Scientist: The target is Prp, a ribosomal processing cysteine protease from a Leptospiraceae bacterium. The site is a mostly helical surface with an adjoining loop, and the binder is a 92-residue minibinder.

The target sequence is: MILIRVEANTAHRIVRMEAHGHALLADPGQDVVCAAVSTLVENLANSLEILLGKQPTTRRDTGLLTIQLEEADEQTDLLFASTLLGLRSIARQHPERVKIEQAYTE

The starting binder is: MLDEVKDFFKDLLKDNPKALEVFEEQEKVAKKHLKKLKKANGGDDEEEKKIMKMALMGAGAAIYKVLALLNGEDVEKAKEAFLKAFDAALNS

Colleague: All structures and binding effects here are computational predictions, not experimental measurements. Binder helices 2 and 3 supply most of the interface. They run from the target's V32, A35 and A36, across its polar T39 and N43, to its leucine-rich patch of L51, L52, L78 and L79. Each variant mutates the best binder so far, which we call the template.

Scientist: A19, in binder helix 2, only grazes target L51. Judge the A19M variant: does predicted binding drop?

Colleague: Yes, it drops sharply, and the model finds no reliable bound arrangement. Methionine could suit a leucine neighbour chemically, so the likely problem is lack of room. The starting design remains the template.

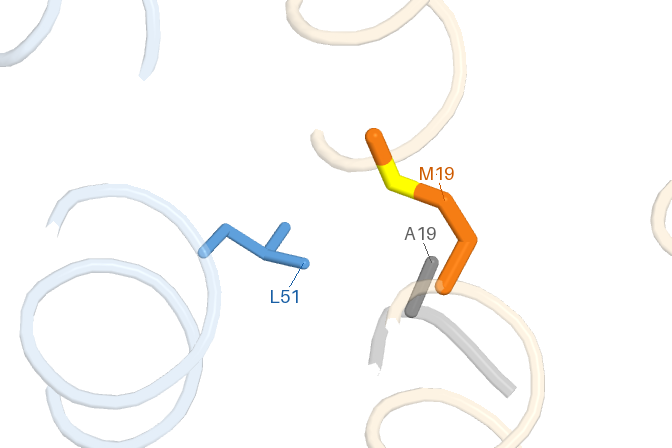
A19M beside target L51, with the old side chain gray, the new one orange and the target's residues blue. Each close-up shows one of several predicted models, with close polar atoms joined by dashes; a bond that most other predictions lack is treated as absent in the text.

Scientist: In helix 3, M54 rests against target S89, I90 and Q93, and A55 against target A36 and T39. How is the thermodynamic favourability of binding affected by M54Q with A55Y?

Colleague: It is predicted to fall steeply, with no dependable placement of the binder. Glutamine gives up hydrophobic character and tyrosine adds bulk at a close contact; either could be responsible.

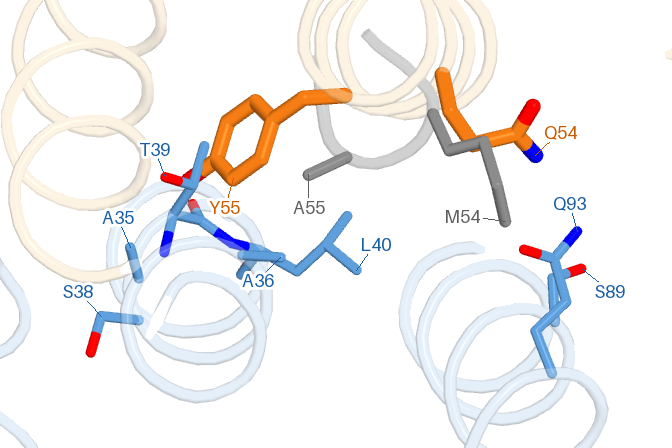
M54Q and A55Y laid onto the earlier design's pose, near target A36, T39, S89 and Q93.

Scientist: K65, in helix 3, lightly brushes target L78, S82 and L85. Does K65V strengthen binding?

Colleague: No, predicted binding gets weaker. Valine packs against target L78, and binder L70 replaces I63 against target L51. Lysine's reach and polar tip may suit this spot better, and valine is also a poorer helix former.

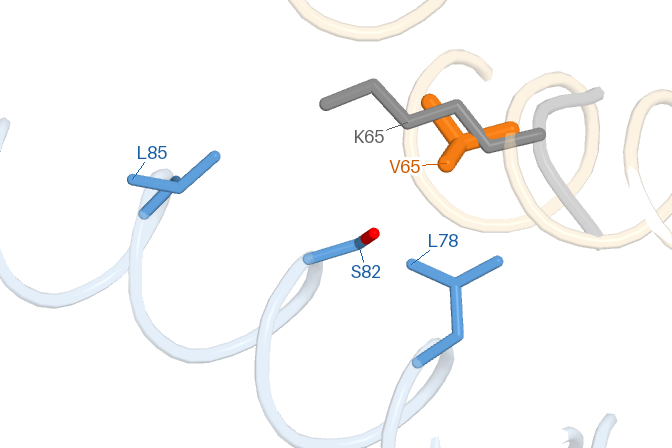
K65V with target L78, S82 and L85.

Scientist: V22 in helix 2 meets target N46, S47 and I50, while A62 in helix 3 meets target S82. Judge V22H with A62Y: does binding drop?

Colleague: Yes, the predicted drop is large, and no convincing complex emerges. Both mutations put rings where compact side chains face the target. Crowding is plausible, though I cannot assign it to either one.

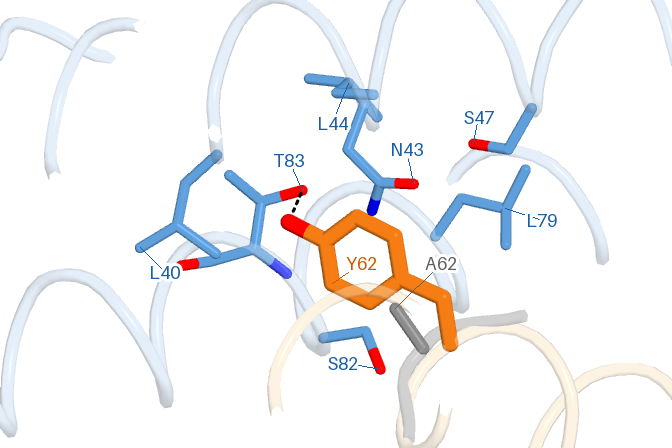
A62Y among target N43, S47, L79 and S82.

Scientist: L37 in helix 2 lies along target G29 through V32, with a backbone hydrogen bond to G29. M52 in helix 3 covers target V32, A35 and A36. How do L37V and M52Y affect the favourability of binding?

Colleague: It goes far down in the prediction, leaving the binder's position uncertain. Valine may fall short of the target loop, or tyrosine may fit poorly where flexible methionine sits.

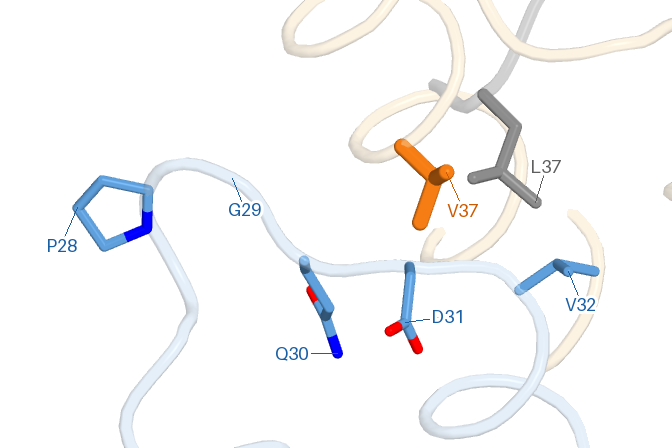
L37V beside the target stretch from P28 to V32.

Scientist: Take A55Y alone, replacing the alanine against target A36 and T39. Does it strengthen binding?

Colleague: No, predicted binding gets much weaker, again without a trustworthy pose. So this mutation is damaging even without M54Q. The helices probably approach too closely here to admit an aromatic ring.

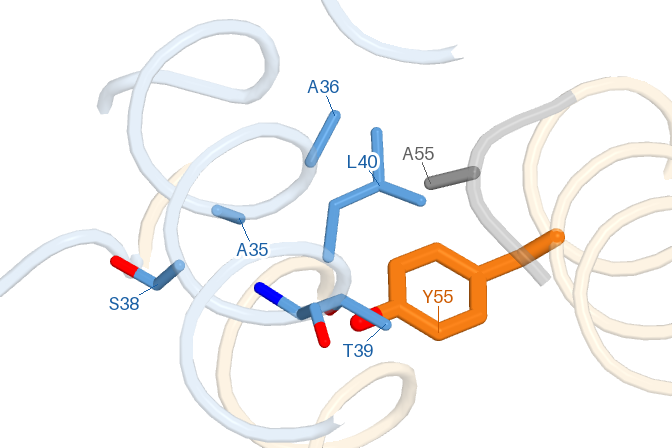
A55Y laid onto the earlier design's pose, near target A36, T39 and L40.

Scientist: Now judge M52Y alone, at the methionine covering target V32, A35 and A36. Does binding drop?

Colleague: Yes, computed binding drops heavily, and the binder has no well-defined placement, even with L37 intact. A rigid ring probably cannot follow this surface as methionine can. The template is still the starting design.

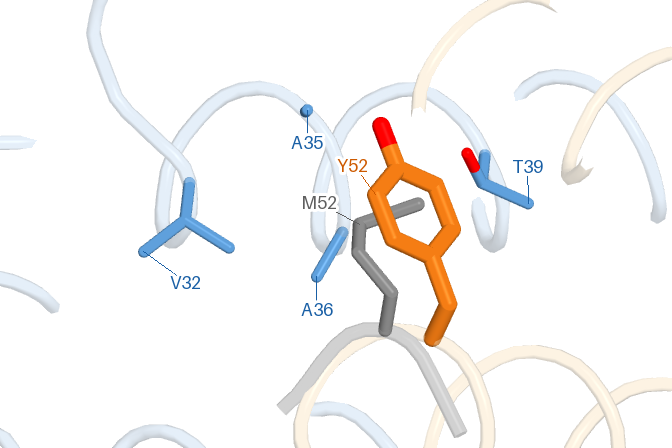
M52Y with target V32, A35, A36 and T39.

Scientist: In helix 2, Q26 touches target E42 and N43, and H33 touches target P28 and A35. How is thermodynamic favourability affected by Q26T with H33R?

Colleague: It is predicted to go up. T26 hydrogen-bonds to target N43, and R33 stays against target A35. Binder E21, A55 and L70 gain contacts with target I50, L40 and L51, respectively, although binder L37 loses its backbone hydrogen bond and I63 loosens. Pairing threonine's hydroxyl with the asparagine amide may help, but the mutations share the credit. Both enter the template.

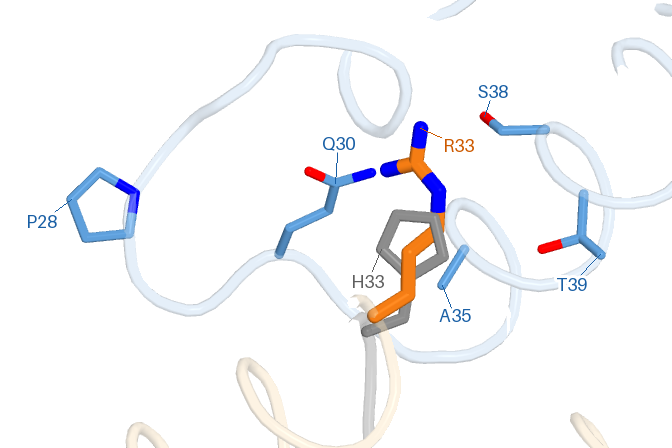
H33R near target P28, A35, S38 and T39.

Scientist: V66, in helix 3, nestles among target L51, L52, L78 and L79. Does V66L strengthen binding over the new template?

Colleague: No, predicted binding stays about the same. Leucine trades target L78 for Q75 and keeps the other neighbours. This hydrophobic patch seems to accept either side chain, and the template keeps valine.

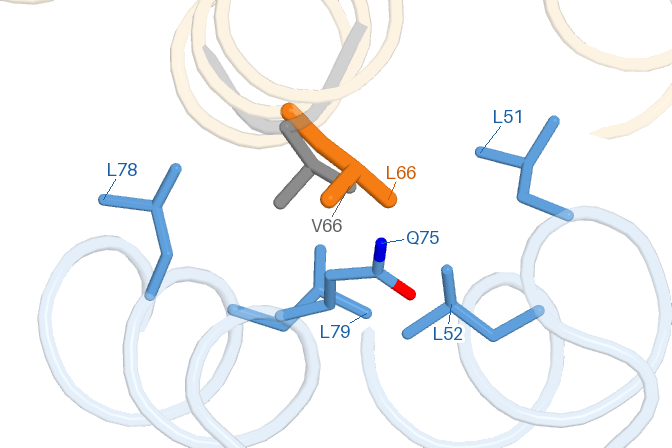
V66L among target L51, L52, Q75, L78 and L79.

Scientist: Also in helix 3, I63 skims target N43, S47 and L51, while L70 leans on target L51, L52 and Q75. Judge I63L with L70M: does binding drop?

Colleague: No, it holds steady in the model. Each new residue keeps its predecessor's neighbours, as conservative swaps often do. Extra packing around target L51 may offset losses at target V32 and L40. Neither mutation is kept.

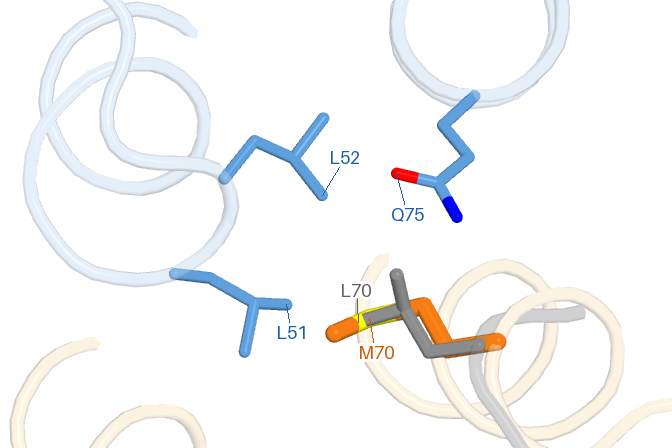
L70M with target L51, L52 and Q75.

Scientist: Binder L37 now contacts target D31 and V32, and A62 still meets target S82. What do L37P and A62E do to the favourability of binding?

Colleague: The prediction has it falling a long way. P37 makes no lasting target contact, while E62 presses against target L79 and S82. Proline may distort helix 2, and partly burying a charge beside leucine may be costly; the pair leaves those explanations unresolved.

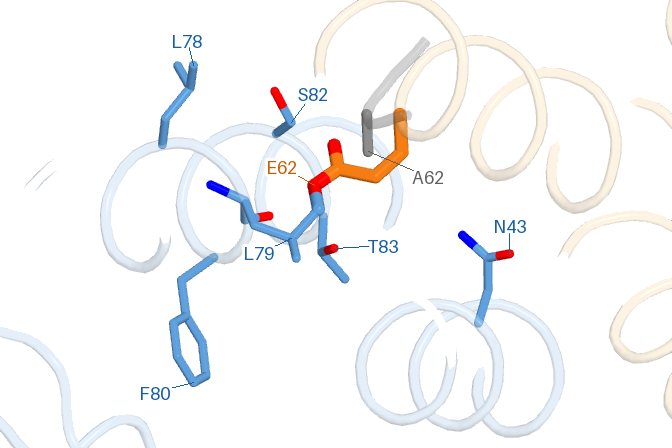
A62E near target N43, L79 and S82.

Scientist: Does A62S alone, at that same alanine facing target S82, strengthen binding?

Colleague: No, modelled binding is about unchanged, so alanine stays. Serine keeps the contact and adds a hydrogen bond to target N43. That bond may only repay the cost of stripping water from the hydroxyl.

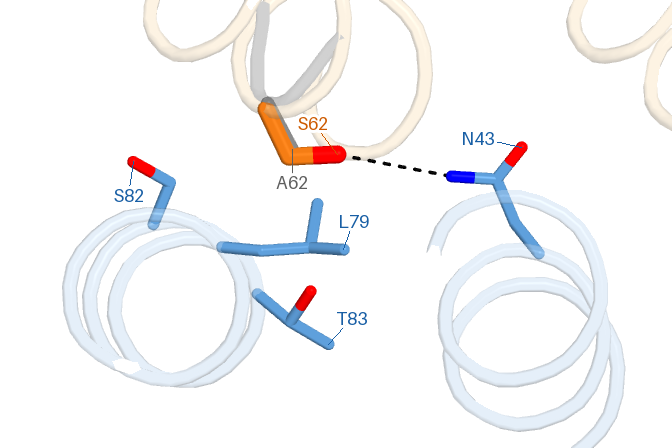
A62S with target N43, L79, S82 and T83.

Scientist: G58, within helix 3, makes only glancing contact with target L40. Judge the G58P variant: does binding drop?

Colleague: No, predicted binding climbs. Proline packs against target L40 and G86. Binder V29 gains target T39 and E42, and binder K50 gains target V32, while some other contacts lapse. Proline usually disrupts helices, but here its compact ring probably fills space that glycine leaves empty. G58P joins the template.

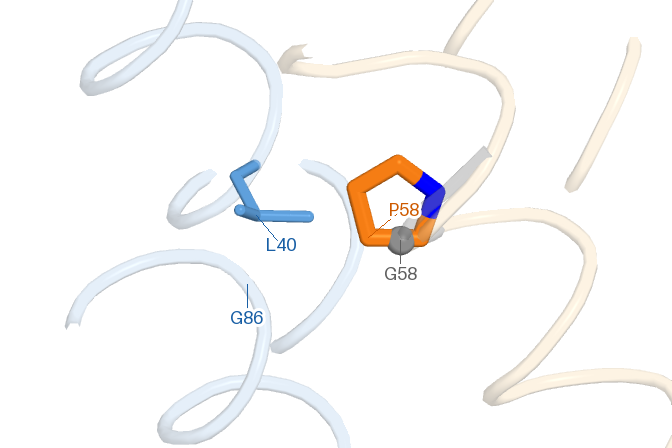
G58P beside target L40 and G86.

Scientist: Binder A40 in helix 2 and G42 in the following loop have no consistent target contact. How is thermodynamic favourability affected by A40S with G42S?

Colleague: It is computed to go down. Neither serine engages the target, but packing shifts nearby, with binder I51 leaving target A35 and A36 for V33. An altered turn between the binder helices is possible, though the contacts offer no direct explanation.

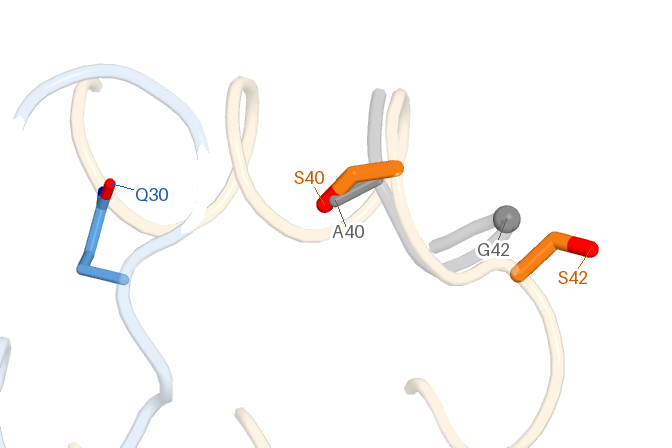
A40S and G42S with target Q30.

Scientist: I51, in helix 3, now covers target V32, A35 and A36. Does I51T strengthen binding?

Colleague: No, binding is expected to weaken. Threonine retains only target V32, and binder M54 loses target V33. This nonpolar patch probably prefers isoleucine's larger hydrocarbon surface to a hydroxyl.

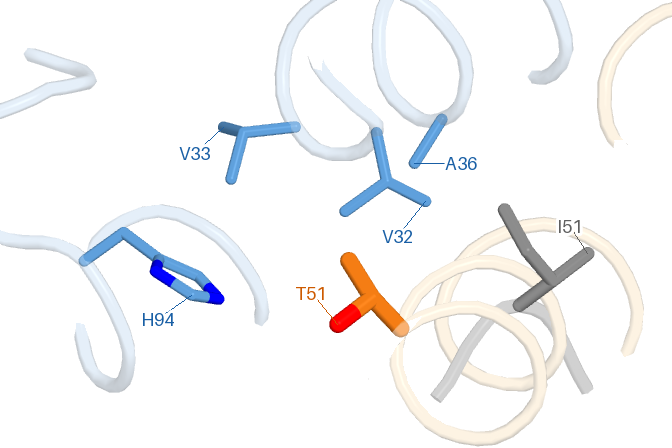
I51T near target V32, V33, A36 and H94, with the old binder laid onto the new pose.

Scientist: Judge V66L on the template carrying P58, where valine still sits among target L51, L52, L78 and L79. Does binding drop?

Colleague: No, predicted binding holds steady. Leucine keeps all those neighbours and adds target Q75, while binder K65 and V75 lose their packing against target S82 and L78, respectively. Valine apparently covers this patch well enough, and it stays.

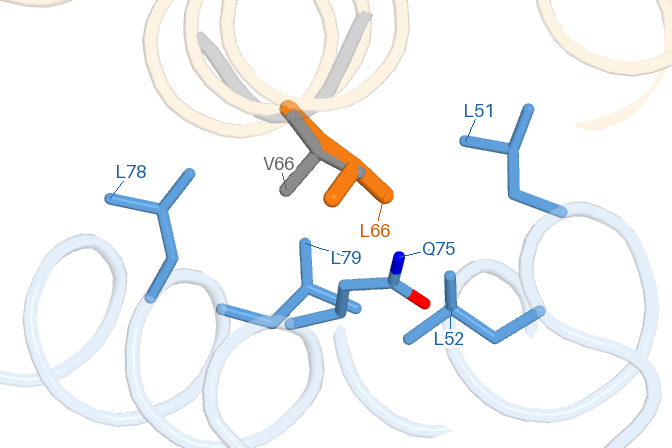
V66L with target L51, L52, Q75, L78 and L79.

Scientist: Combine A40S, at an alanine clear of the target, with I51T, at the isoleucine over target V32, A35 and A36. How does the favourability of binding respond?

Colleague: It goes down in the prediction. S40 reaches target Q30, and T51 touches target V32 and V33 but leaves the alanines. Binder M52 moves onto them, apparently without making up the loss. This resembles I51T alone, so the serine offers no evident rescue.

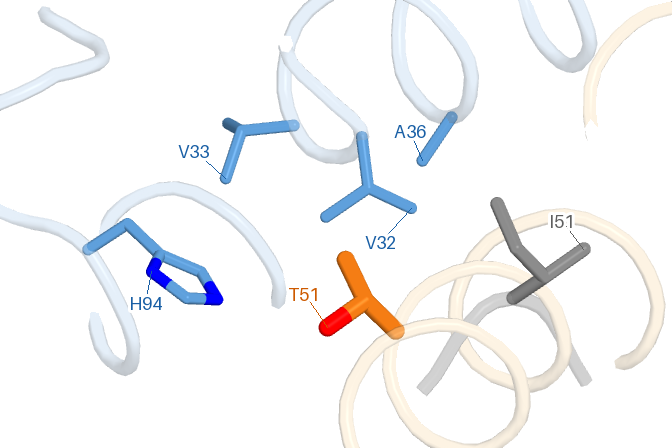
I51T beside target V32, V33, A36 and H94, with the old binder overlaid on the new pose.

Scientist: Neither K49 in helix 3 nor F82 in helix 4 regularly touches the target. Does K49E with F82Y strengthen binding?

Colleague: No, predicted binding gets weaker. Both new residues stay off the target. Binder R33 gains a hydrogen bond to target T39 and a salt bridge with target E42, while binder V29 and K50 lose packing. Altered charge or internal packing could matter, but the contacts leave the cause unclear.

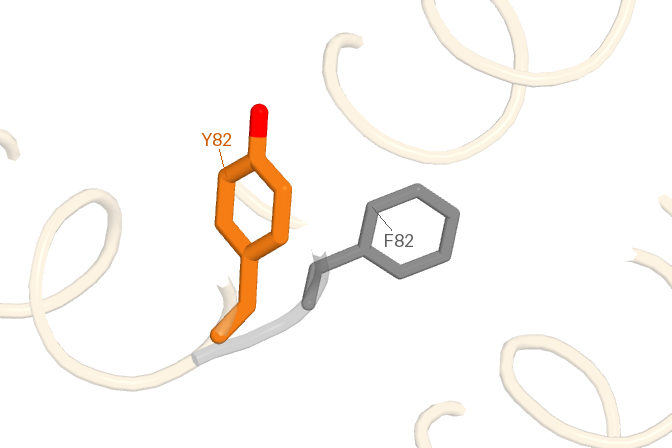
F82Y, with no target residue close enough to be drawn.

Scientist: Binder A19, in helix 2, still just brushes target L51. Judge the A19V variant: does binding drop?

Colleague: Yes, the predicted loss is large. Valine gains no firmer contact with target L51, and binder I51, K65 and V66 lose target A36, S82 and L52, respectively. Since methionine also fares badly, this position probably has little room for anything beyond alanine.

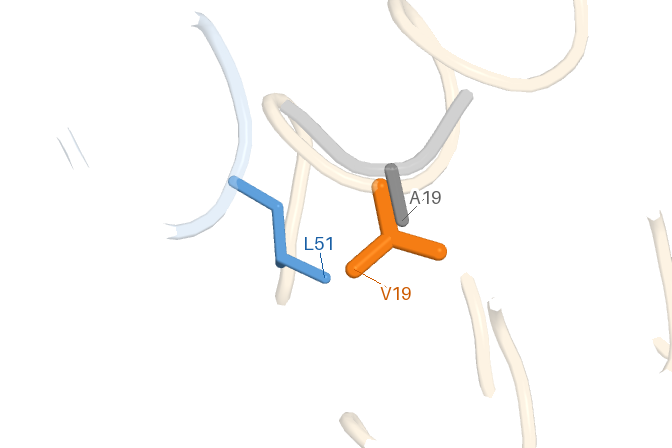
A19V beside target L51.

Scientist: Which design comes out best overall?

Colleague: The template carrying Q26T, H33R and G58P. It is predicted to bind better than the start, and its interface is modelled with confidence.

Its sequence is: MLDEVKDFFKDLLKDNPKALEVFEETEKVAKKRLKKLKKANGGDDEEEKKIMKMALMPAGAAIYKVLALLNGEDVEKAKEAFLKAFDAALNS

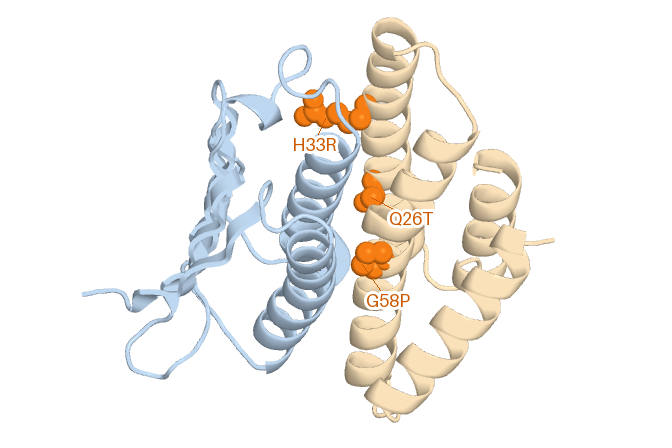
The whole final complex, with the target pale blue, the binder pale orange and the side chains changed by Q26T, H33R and G58P as orange spheres.

Scientist: What does this target want from a binder?

Colleague: The predictions favour hydrophobic cover at both ends of the site and compact residues between them. At one end, binder L37, I51 and M54 cover the area around target V32 and A36. At the other, binder V66, L69 and L70 meet the leucine-rich patch, where similar hydrophobic replacements bring no clear gain. Nearby, binder V22 rests on target I50.

In the middle, they favour binder A55 and A59 close against the target, P58 against target L40 and G86, and a small residue, alanine or serine, at 62. Polar side chains complete the fit: binder T26, R33 and K65 hydrogen-bond to target N43, S38 and S82, respectively, though the benefit of T26 and R33 is seen only as a pair.

They argue against enlarging binder A19, placing tyrosine at 52 or 55, or using threonine at 51 or valine at 65. Bulk or charge at 62 and replacement of L37 also look risky, but that evidence comes only from combined mutations. Even changes away from the interface can lower predicted binding, and an added hydrogen bond does not by itself promise a gain.